# Mutations at the interface between a nanobody and an ankyrin repeat protein

The nanobody covered a surface of helices and adjoining loops on an ankyrin repeat domain-containing protein from the Bacteroidota/Chlorobiota group. The helices presented a cluster of phenylalanines with basic residues to one side, and the loops contributed serines and asparagines. All structures were modeled, and every effect on binding is a prediction drawn from them, not a measurement.

Target sequence: MKKIIFTLLILISGFLKAQNTAVFEAARTNDLKTIENFIKEGNDINLLNSSGYSLLILSVYNNNYEVASYLISQKANLDIQDSSGNSALMGACFKGYSSLVELLLIHKASPDLVNYNKANALFFAATFGQVKCVEILLKYKINTHQKDIFGKTALDYALNQENDSIVSLLK

Starting nanobody sequence: QVQLQESGGGLVQAGGSLRLSCAASGNIFSNYDMGWYRQAPGKEREFVAGIFDGEPEYADSVKGRFTISRDNAKNTVYLQMNSLKPEDTAVYYCAAFNLKLVKLYWGQGTQVTVSS

Here is the predicted structure of the unmutated complex.
């Protein structure tokens, strides 16, 4: 009797872990159907994997506009921060996914959120040379004077990367 | 300070293959992600492939033709380039980046030329 209950608990735990792995993979691969079913079954839309990535963060990081748009429509938390303090907006800026940057900002993702080293999304766009993302962030009035833990601004990193277009935008 | 040394570039005919290597040196701990960018004449530098938290990612233009891999013990990243096209002609840059600190370092680049 106790052996059977213990065995069933182990099997249920393994099934739930496999289901969660599948939904994170669905976010990475733009599998909207799997995401929709997961949410409609009443599961936590803000579920995190072991790296602190939400479904929204993974979909944005992989340029999966359809899954990201669905998750936003279902009221996913746009400002979840991973194990480095990075948000979906910061990842979109790093990757140069300008349509997703605008999607997130239109739906009120916080432009002034900072990671654990006090860098906001503008730092990512500027350091990684993402001119279009810088333009969109400026349109949404991101704090251009934010200083990271080294006392540097996004402009300092654009200068370090010698990106004249971004330097001109941030001067 | 991160120092990156690319090798394996050269001239190859369309349909051919090349393998690029990038060895990182300097005081780098296991917290850096590695990838490849390229810059064709008159164009902006563009992402080609990277390994992010152990997961390989590819630009759409190279998916199915290029494979990235990393040997963490050697702090070396490889780019296997198959089915090369003239539009793959560029200087290929190794990149090391840390998304927590928002740091980005570049190698010196290696020329890849694909003739028709």
């Amino acid at each position: 009797m106790k052996k059977i209950i213990f065995t069933l608990l182990i099997l249920i735990s393994g099934f739930l872990k496999a289901q969660n792995t599948a939904v994170f993979e669905a976010a990475r691969t733009n599998d909207l159907k799997t995401i929709e079913n997961f949410i409609k079954e009443g599961n936590d839309i803000n579920l995190l994997n072991s790296s602190g990535y939400s479904l929204l963060i993974l979909s944005v990081y992989n340029n999966n506009y359809e899954v990201a748009s669905y998750l936003i429509s279902q009221k996913a938390n746009l400002d979840i921060q991973d194990s480095s303090g990075n948000s979906a907006l910061m990842g979109a800026c790093f990757k140069g996914y300008s349509s997703l940057v605008e999607l997130l900002l239109i739906h009120k993702a916080s432009p002034d959120l900072v990671n654990y080293n006090k860098a906001n999304a503008l730092f990512f766009a500027a350091t990684f040379g993402q001119v279009k993302c810088v333009e969109i962030l400026l349109k949404y009035k991101i704090n251009t004077h934010q200083k990271d833990i080294f006392g540097k601004t996004a402009l300092d990193y654009a200068l370090n990367q010698e990106n004249d277009s971004i330097v001109s935008l941030l001067k | 300070q991160v120092q990156l040394q690319e090798s394996g570039g050269g001239l190859v005919q369309a349909g051919g293959s090349l393998r690029l290597s990038c060895a990182a040196s300097g005081n780098i701990f296991s917290n850096y992600d590695m990838g490849w960018y390229r810059q064709a004449p008159g164009k902006e530098r563009e992402f080609v492939a990277g390994i992010f938290d152990g997961e390989p990612e590819y630009a759409d233009s190279v998916k199915g033709r290029f494979t990235i891999s990393r040997d963490n013990a050697k702090n070396t990243v490889y780019l296997q380039m198959n089915s090369l096209k003239p539009e793959d002609t560029a200087v290929y840059y190794c990149a090391a980046f840390n998304l927590k600190l928002v740091k980005l370092y570049w190698g010196q680049g290696t020329q890849v030329t694909v003739s028709s």

Residues are numbered sequentially along each chain, not by an antibody scheme. At the start, the binder's CDR3 lay across target F94, F123, F124 and F128, while its CDR2 reached target S51, Y61, F94 and K95. Each design was built on the best one so far, called the working design.

## L99G

Predicted binding was far weaker with L99G in CDR3. Binder L99 had rested against target F94, F124 and F128, with its backbone hydrogen-bonded to target N86. The glycine variant could not be placed reliably on the target. Removing the side chain probably left the aromatic patch unfilled and made the loop more flexible. The starting sequence remained the working design.

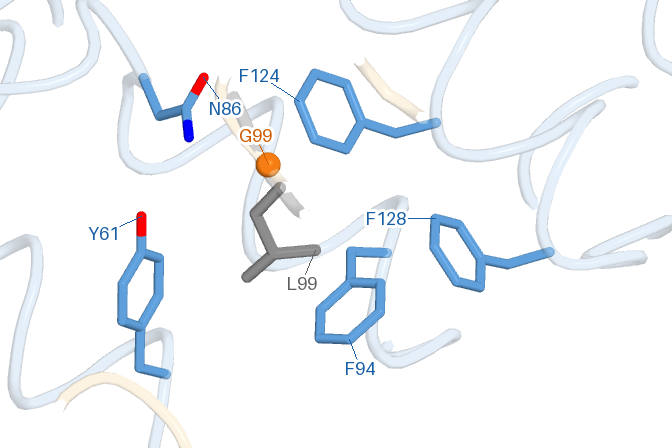
Binder L99G with target Y61, N86, F94, F124 and F128, showing the old side chain in gray, the new one in orange and the target's residues in blue. Throughout, dashed lines are the polar contacts of just the one model drawn; only those that persist from model to model count as bonds in the text.

## L104V

L104V in CDR3 was predicted to strengthen binding and was carried forward. Valine kept the leucine's packing against target T127 and F128 but lost both packing and a backbone hydrogen bond with target Q161. Elsewhere, binder framework residues Y37 and E44 gained hydrogen bonds to the backbone of target F94 and V131, respectively, and binder L99 lost contact with target F124. The shorter side chain may have let the framework settle closer to the target.

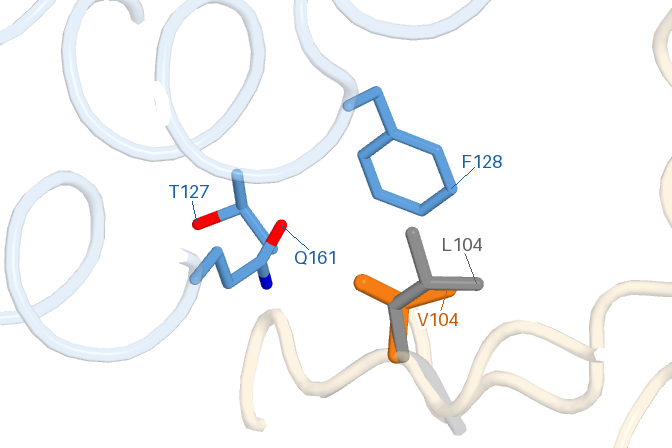
Binder L104V with target T127, F128 and Q161.

## D53G+E57K

The CDR2 pair D53G+E57K gave a much poorer predicted binder and was dropped. Binder D53 had only grazed target Y53, and glycine made no lasting contact. Binder E57 had formed salt bridges with target R28 and K95, whereas lysine put a positive charge near that arginine. Renewed packing of binder L99 against target F124 did not compensate. Charge repulsion is a plausible cause, although the glycine may also have unsettled the loop.

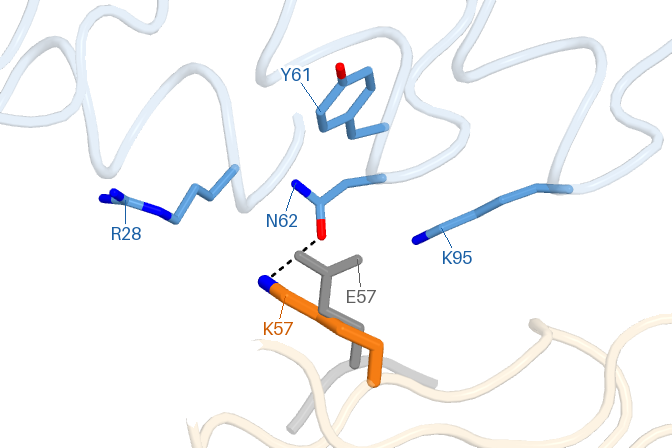
Binder E57K with target R28, Y61, N62 and K95.

## K100R+L101Y

With K100R+L101Y in CDR3, predicted binding was stronger, and both mutations entered the working design. Arginine, like lysine, lay against target S84 and kept the backbone hydrogen bonds to target N115 and N117. Tyrosine retained the leucine's contacts with target N117 and F150 and also reached I149.

In CDR2, binder D53 gained a hydrogen bond to target S51, binder E55 met target R28, and binder E57 met target N62. Binder V104 lost its contact with target T127. This design alone could not show which mutation was responsible for the gain.

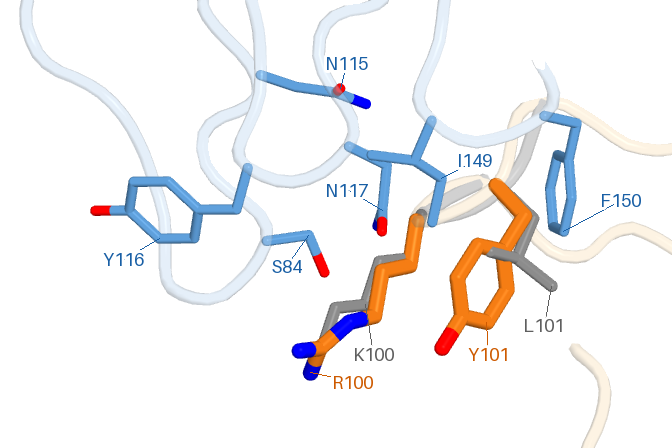
Binder K100R+L101Y with target S84, N115, Y116, N117, I149 and F150.

## Y101L

The reversion Y101L left predicted binding about the same, so the working design kept tyrosine. Leucine still touched target N117 and F150 but not I149, and binder L99 lost packing against target F124. The ring's extra reach therefore seemed dispensable. This pointed toward K100R as a contributor to the preceding gain, although the unchanged contacts at binder position 100 did not explain why.

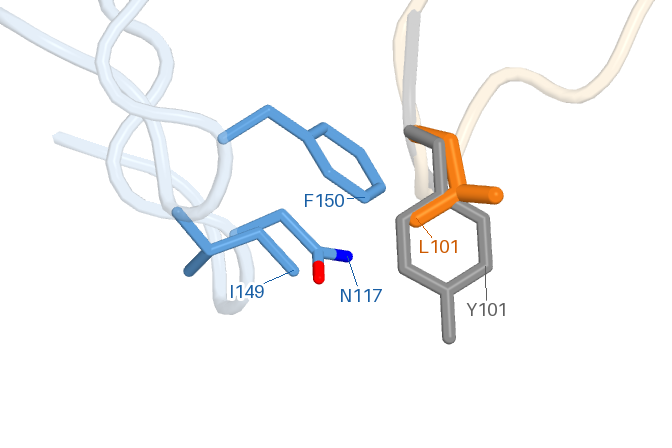
Binder Y101L with target N117, I149 and F150.

## E55Q+V102E

E55Q+V102E was predicted to weaken binding greatly and was discarded. Binder E55 in CDR2 had leaned on target R28, and binder V102 in CDR3 had nestled against target F123, F124 and T127. After mutation, no dependable binding arrangement emerged. A carboxylate is costly to bury among aromatic rings, which makes V102E the likelier cause. However, E55Q also removed a negative charge beside the target arginine, and neither mutation was tested alone.

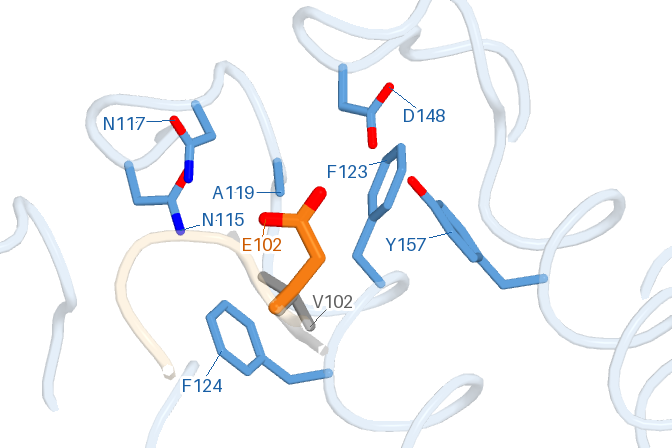
Binder V102E with target N115, N117, A119, F123, F124, D148 and Y157.

## F97I

F97I, at the base of CDR3, produced a better predicted binder, which became the working design. Both phenylalanine and isoleucine packed against target F128, so the contacts did not explain the improvement. A smaller, branched hydrophobic side chain may simply have fitted more easily beside the target ring.

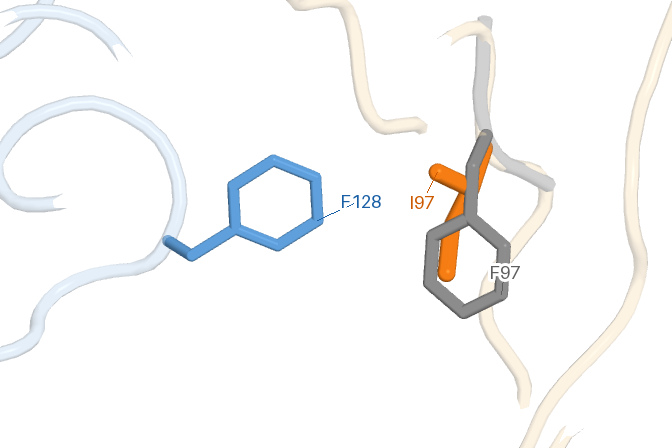
Binder F97I with target F128.

## Y58Q

Y58Q in CDR2 made no appreciable difference to predicted binding and was not adopted. Binder Y58 had only brushed target Y97, and glutamine found no consistent partner, as might be expected at the edge of an interface. The salt bridge between binder E57 and target R28 also disappeared, at no evident cost.

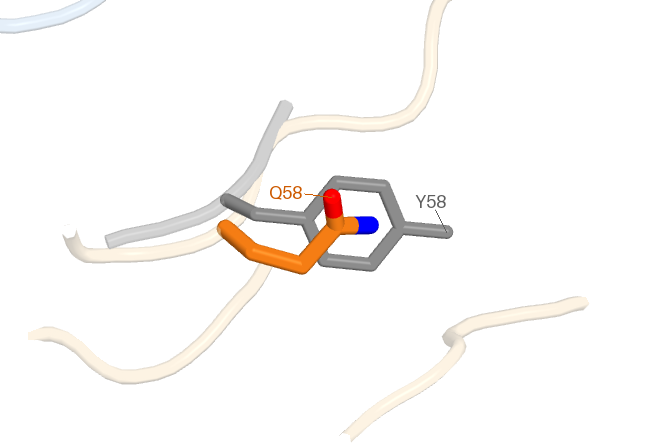
Binder Y58Q, with no target residue near enough to be drawn.

## E57S+R100N

E57S+R100N was level with the working design by the score, and neither mutation was kept. Binder S57 hydrogen-bonded to target K95, replacing the glutamate's salt bridges to target R28 and K95 and its packing against N62. Binder N100 hydrogen-bonded to target S84 and preserved the backbone bonds to target N115 and N117. Neutral polar side chains appeared adequate at both sites, though opposing effects could have canceled.

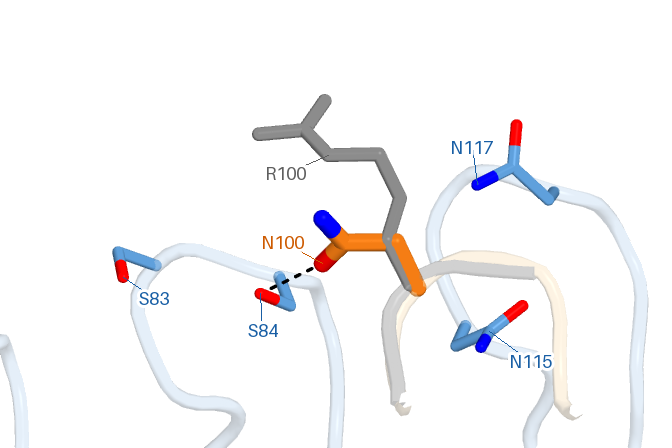
Binder R100N with target S83, S84, N115 and N117.

## F52W+E55D

Predicted binding was weaker for the CDR2 pair F52W+E55D, which was set aside. Tryptophan contacted target F94 and K95 as phenylalanine had, while the shorter aspartate scarcely reached target R28, against which binder E55 had packed. Binder E44 gained a hydrogen bond to the backbone of target K132. The bulkier ring may have fitted less well, or the looser contact with the arginine may have mattered; the design did not separate these possibilities.

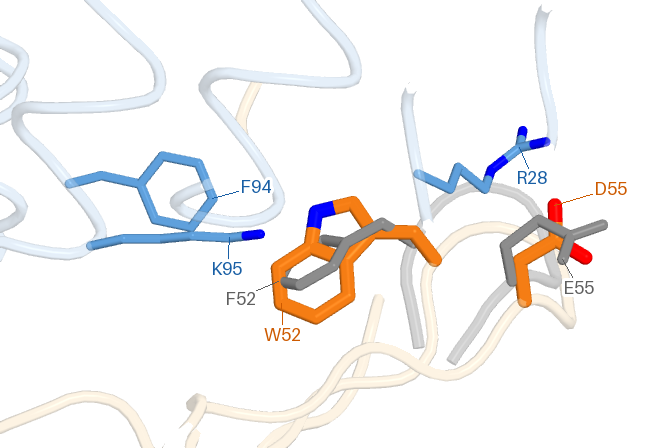
Binder F52W+E55D with target R28, F94 and K95.

## F52E

F52E was far inferior by the score, so phenylalanine stayed. The glutamate left target F94 and K95, instead hydrogen-bonding to target Y53 and lying against Y61. The losses spread further, to the hydrogen bonds from binder Y37 to the target F94 backbone and from the binder R45 backbone to target Q130, and to the salt bridge from binder E57 to target R28. The phenyl ring probably supplied nonpolar packing that also helped hold the framework in position, which a charged side chain could not replace.

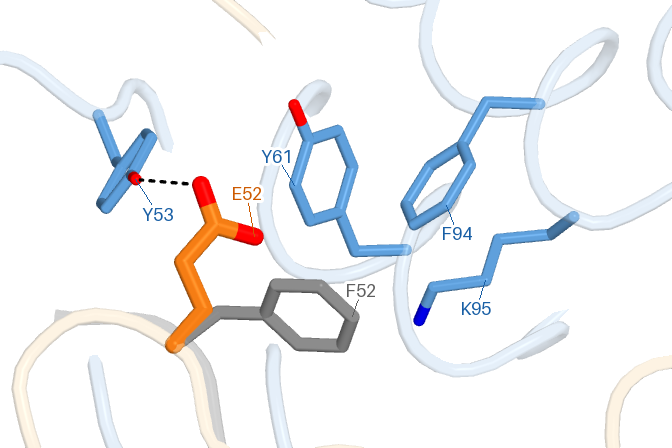
Binder F52E with target Y53, Y61, F94 and K95.

## E57S

On its own, E57S left predicted binding essentially unchanged and was not carried forward. Serine hydrogen-bonded to target N62 and K95 in place of the salt bridges to target R28 and K95. A negative charge at binder position 57 thus appeared optional. The large loss with D53G+E57K more likely came from the added positive charge, the glycine or both than from the missing salt bridges.

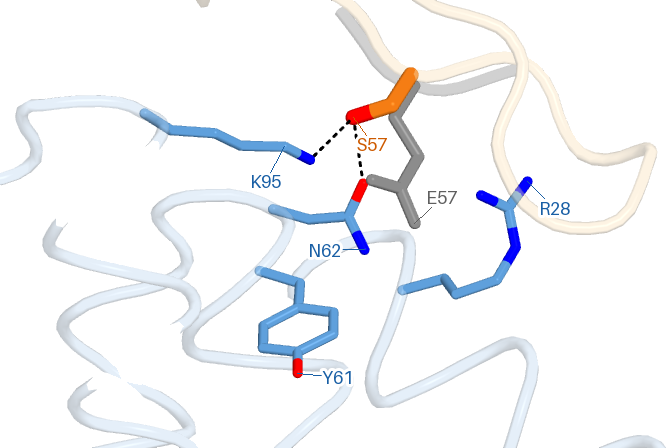
Binder E57S with target R28, Y61, N62 and K95.

## R100Y+Y101L

R100Y+Y101L gave a comparable predicted binder, and the working design stood. Binder Y100 packed against target S84 and N117 while retaining the backbone hydrogen bonds to target N115 and N117. Binder L101 touched only target F150, giving up N117 and I149, and binder V102 lost contact with target T127. This stretch of CDR3 seemed to accept different side chains while its backbone stayed attached.

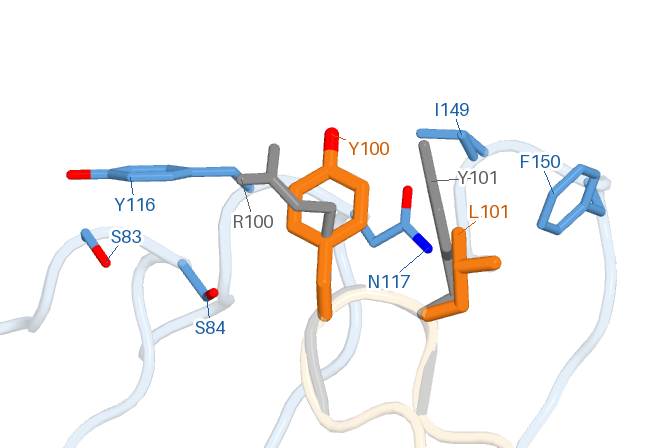
Binder R100Y+Y101L with target S83, S84, Y116, N117, I149 and F150.

## K103L

K103L in CDR3 was predicted neither to strengthen nor to weaken binding, and lysine was retained. Binder K103 made only glancing contact with target F128, and leucine did little more with target F128 and Y157. The salt bridge from binder E57 to target R28 was lost. Added hydrophobicity probably brought no benefit because the side chain was hardly engaged with the target.

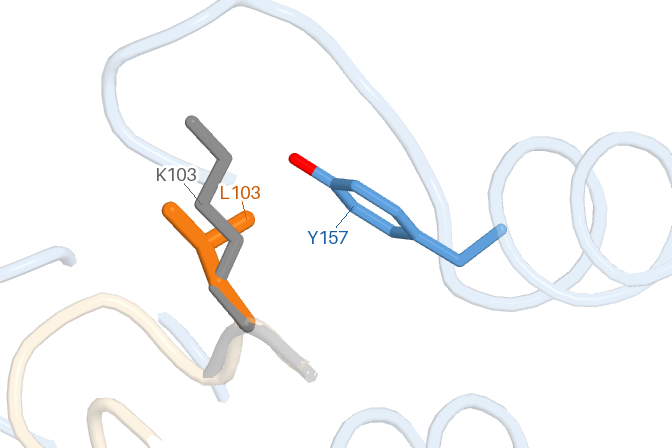
Binder K103L with target Y157.

## R100Q

Predicted binding held steady with R100Q, which was not taken up. Glutamine reproduced the arginine's packing against target S84 and its backbone hydrogen bonds to target N115 and N117. Together with the asparagine and tyrosine designs, this suggested that binder position 100 acted mainly through its backbone and did not need a positive charge.

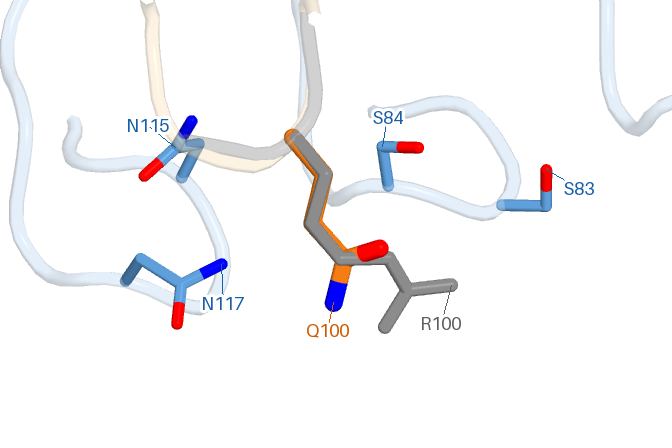
Binder R100Q with target S83, S84, N115 and N117.

## Y58S

By the score, Y58S roughly matched the working design and did not replace it. Serine lost the tyrosine's marginal contact with target Y97, and binder E57 again lost its salt bridge to target R28. As with glutamine, the result implied that the ring at binder position 58 contributed little.

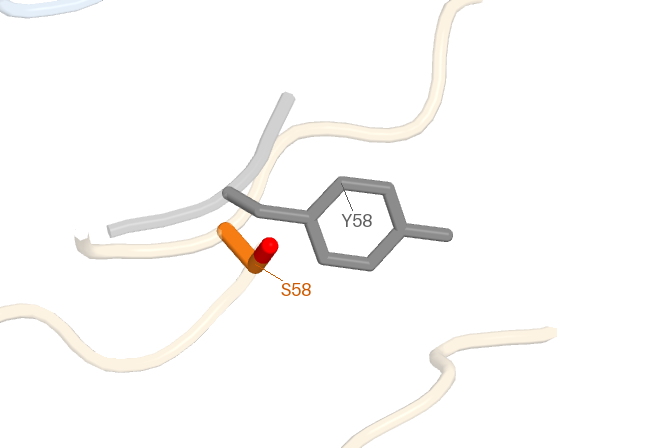
Binder Y58S, with no target residue close enough to be shown.

## F97I+K100R+L101Y+L104V

The best design overall carried F97I+K100R+L101Y+L104V, all in CDR3. Its predicted binding was far stronger than that of the starting nanobody, and its interface was modeled with confidence.

Final nanobody sequence: QVQLQESGGGLVQAGGSLRLSCAASGNIFSNYDMGWYRQAPGKEREFVAGIFDGEPEYADSVKGRFTISRDNAKNTVYLQMNSLKPEDTAVYYCAAINLRYVKVYWGQGTQVTVSS

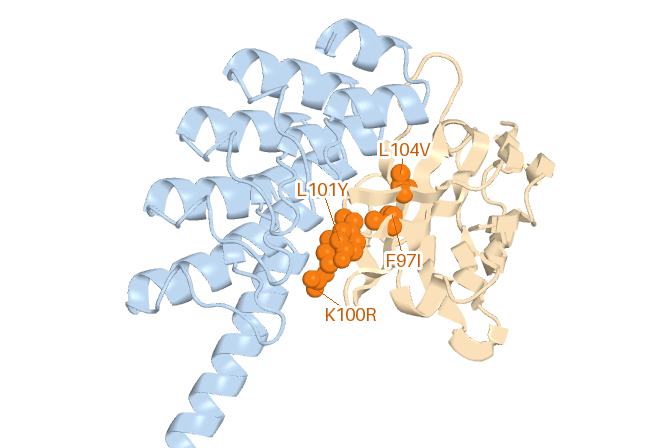
The whole final complex, with the target in pale blue, the binder in pale orange and the side chains that differ from the start as orange spheres.

## What the predictions favor

The predictions favored a hydrophobic CDR3 over the target's phenylalanines. Binder L99 covered target F94, F124 and F128, and binder V102 covered target F123, F124 and T127. Beside target F128, the compact, branched I97 and V104 of the binder were preferred to the larger residues they replaced. In CDR2, phenylalanine at binder position 52 was the best of the options tried against target F94 and K95.

Polar contacts surrounded this core. The backbone at binder positions 99 and 100 bonded to target N86, N115 and N117, while binder framework residues Y37, E44, R45, D60 and W106 added hydrogen bonds, though these framework residues were never mutated. Binder position 57 accepted glutamate or serine, position 100 accepted varied side chains, and position 101 accepted tyrosine or leucine. Changes at the peripheral binder positions 58 and 103 made little difference.

The predictions argued most directly against removing the side chain of binder L99 or replacing binder F52 with an acid. On the less certain evidence of paired mutations, they also disfavored a negative charge at binder position 102, a positive charge facing target R28, and a larger ring at binder position 52 combined with a shorter acid at 55.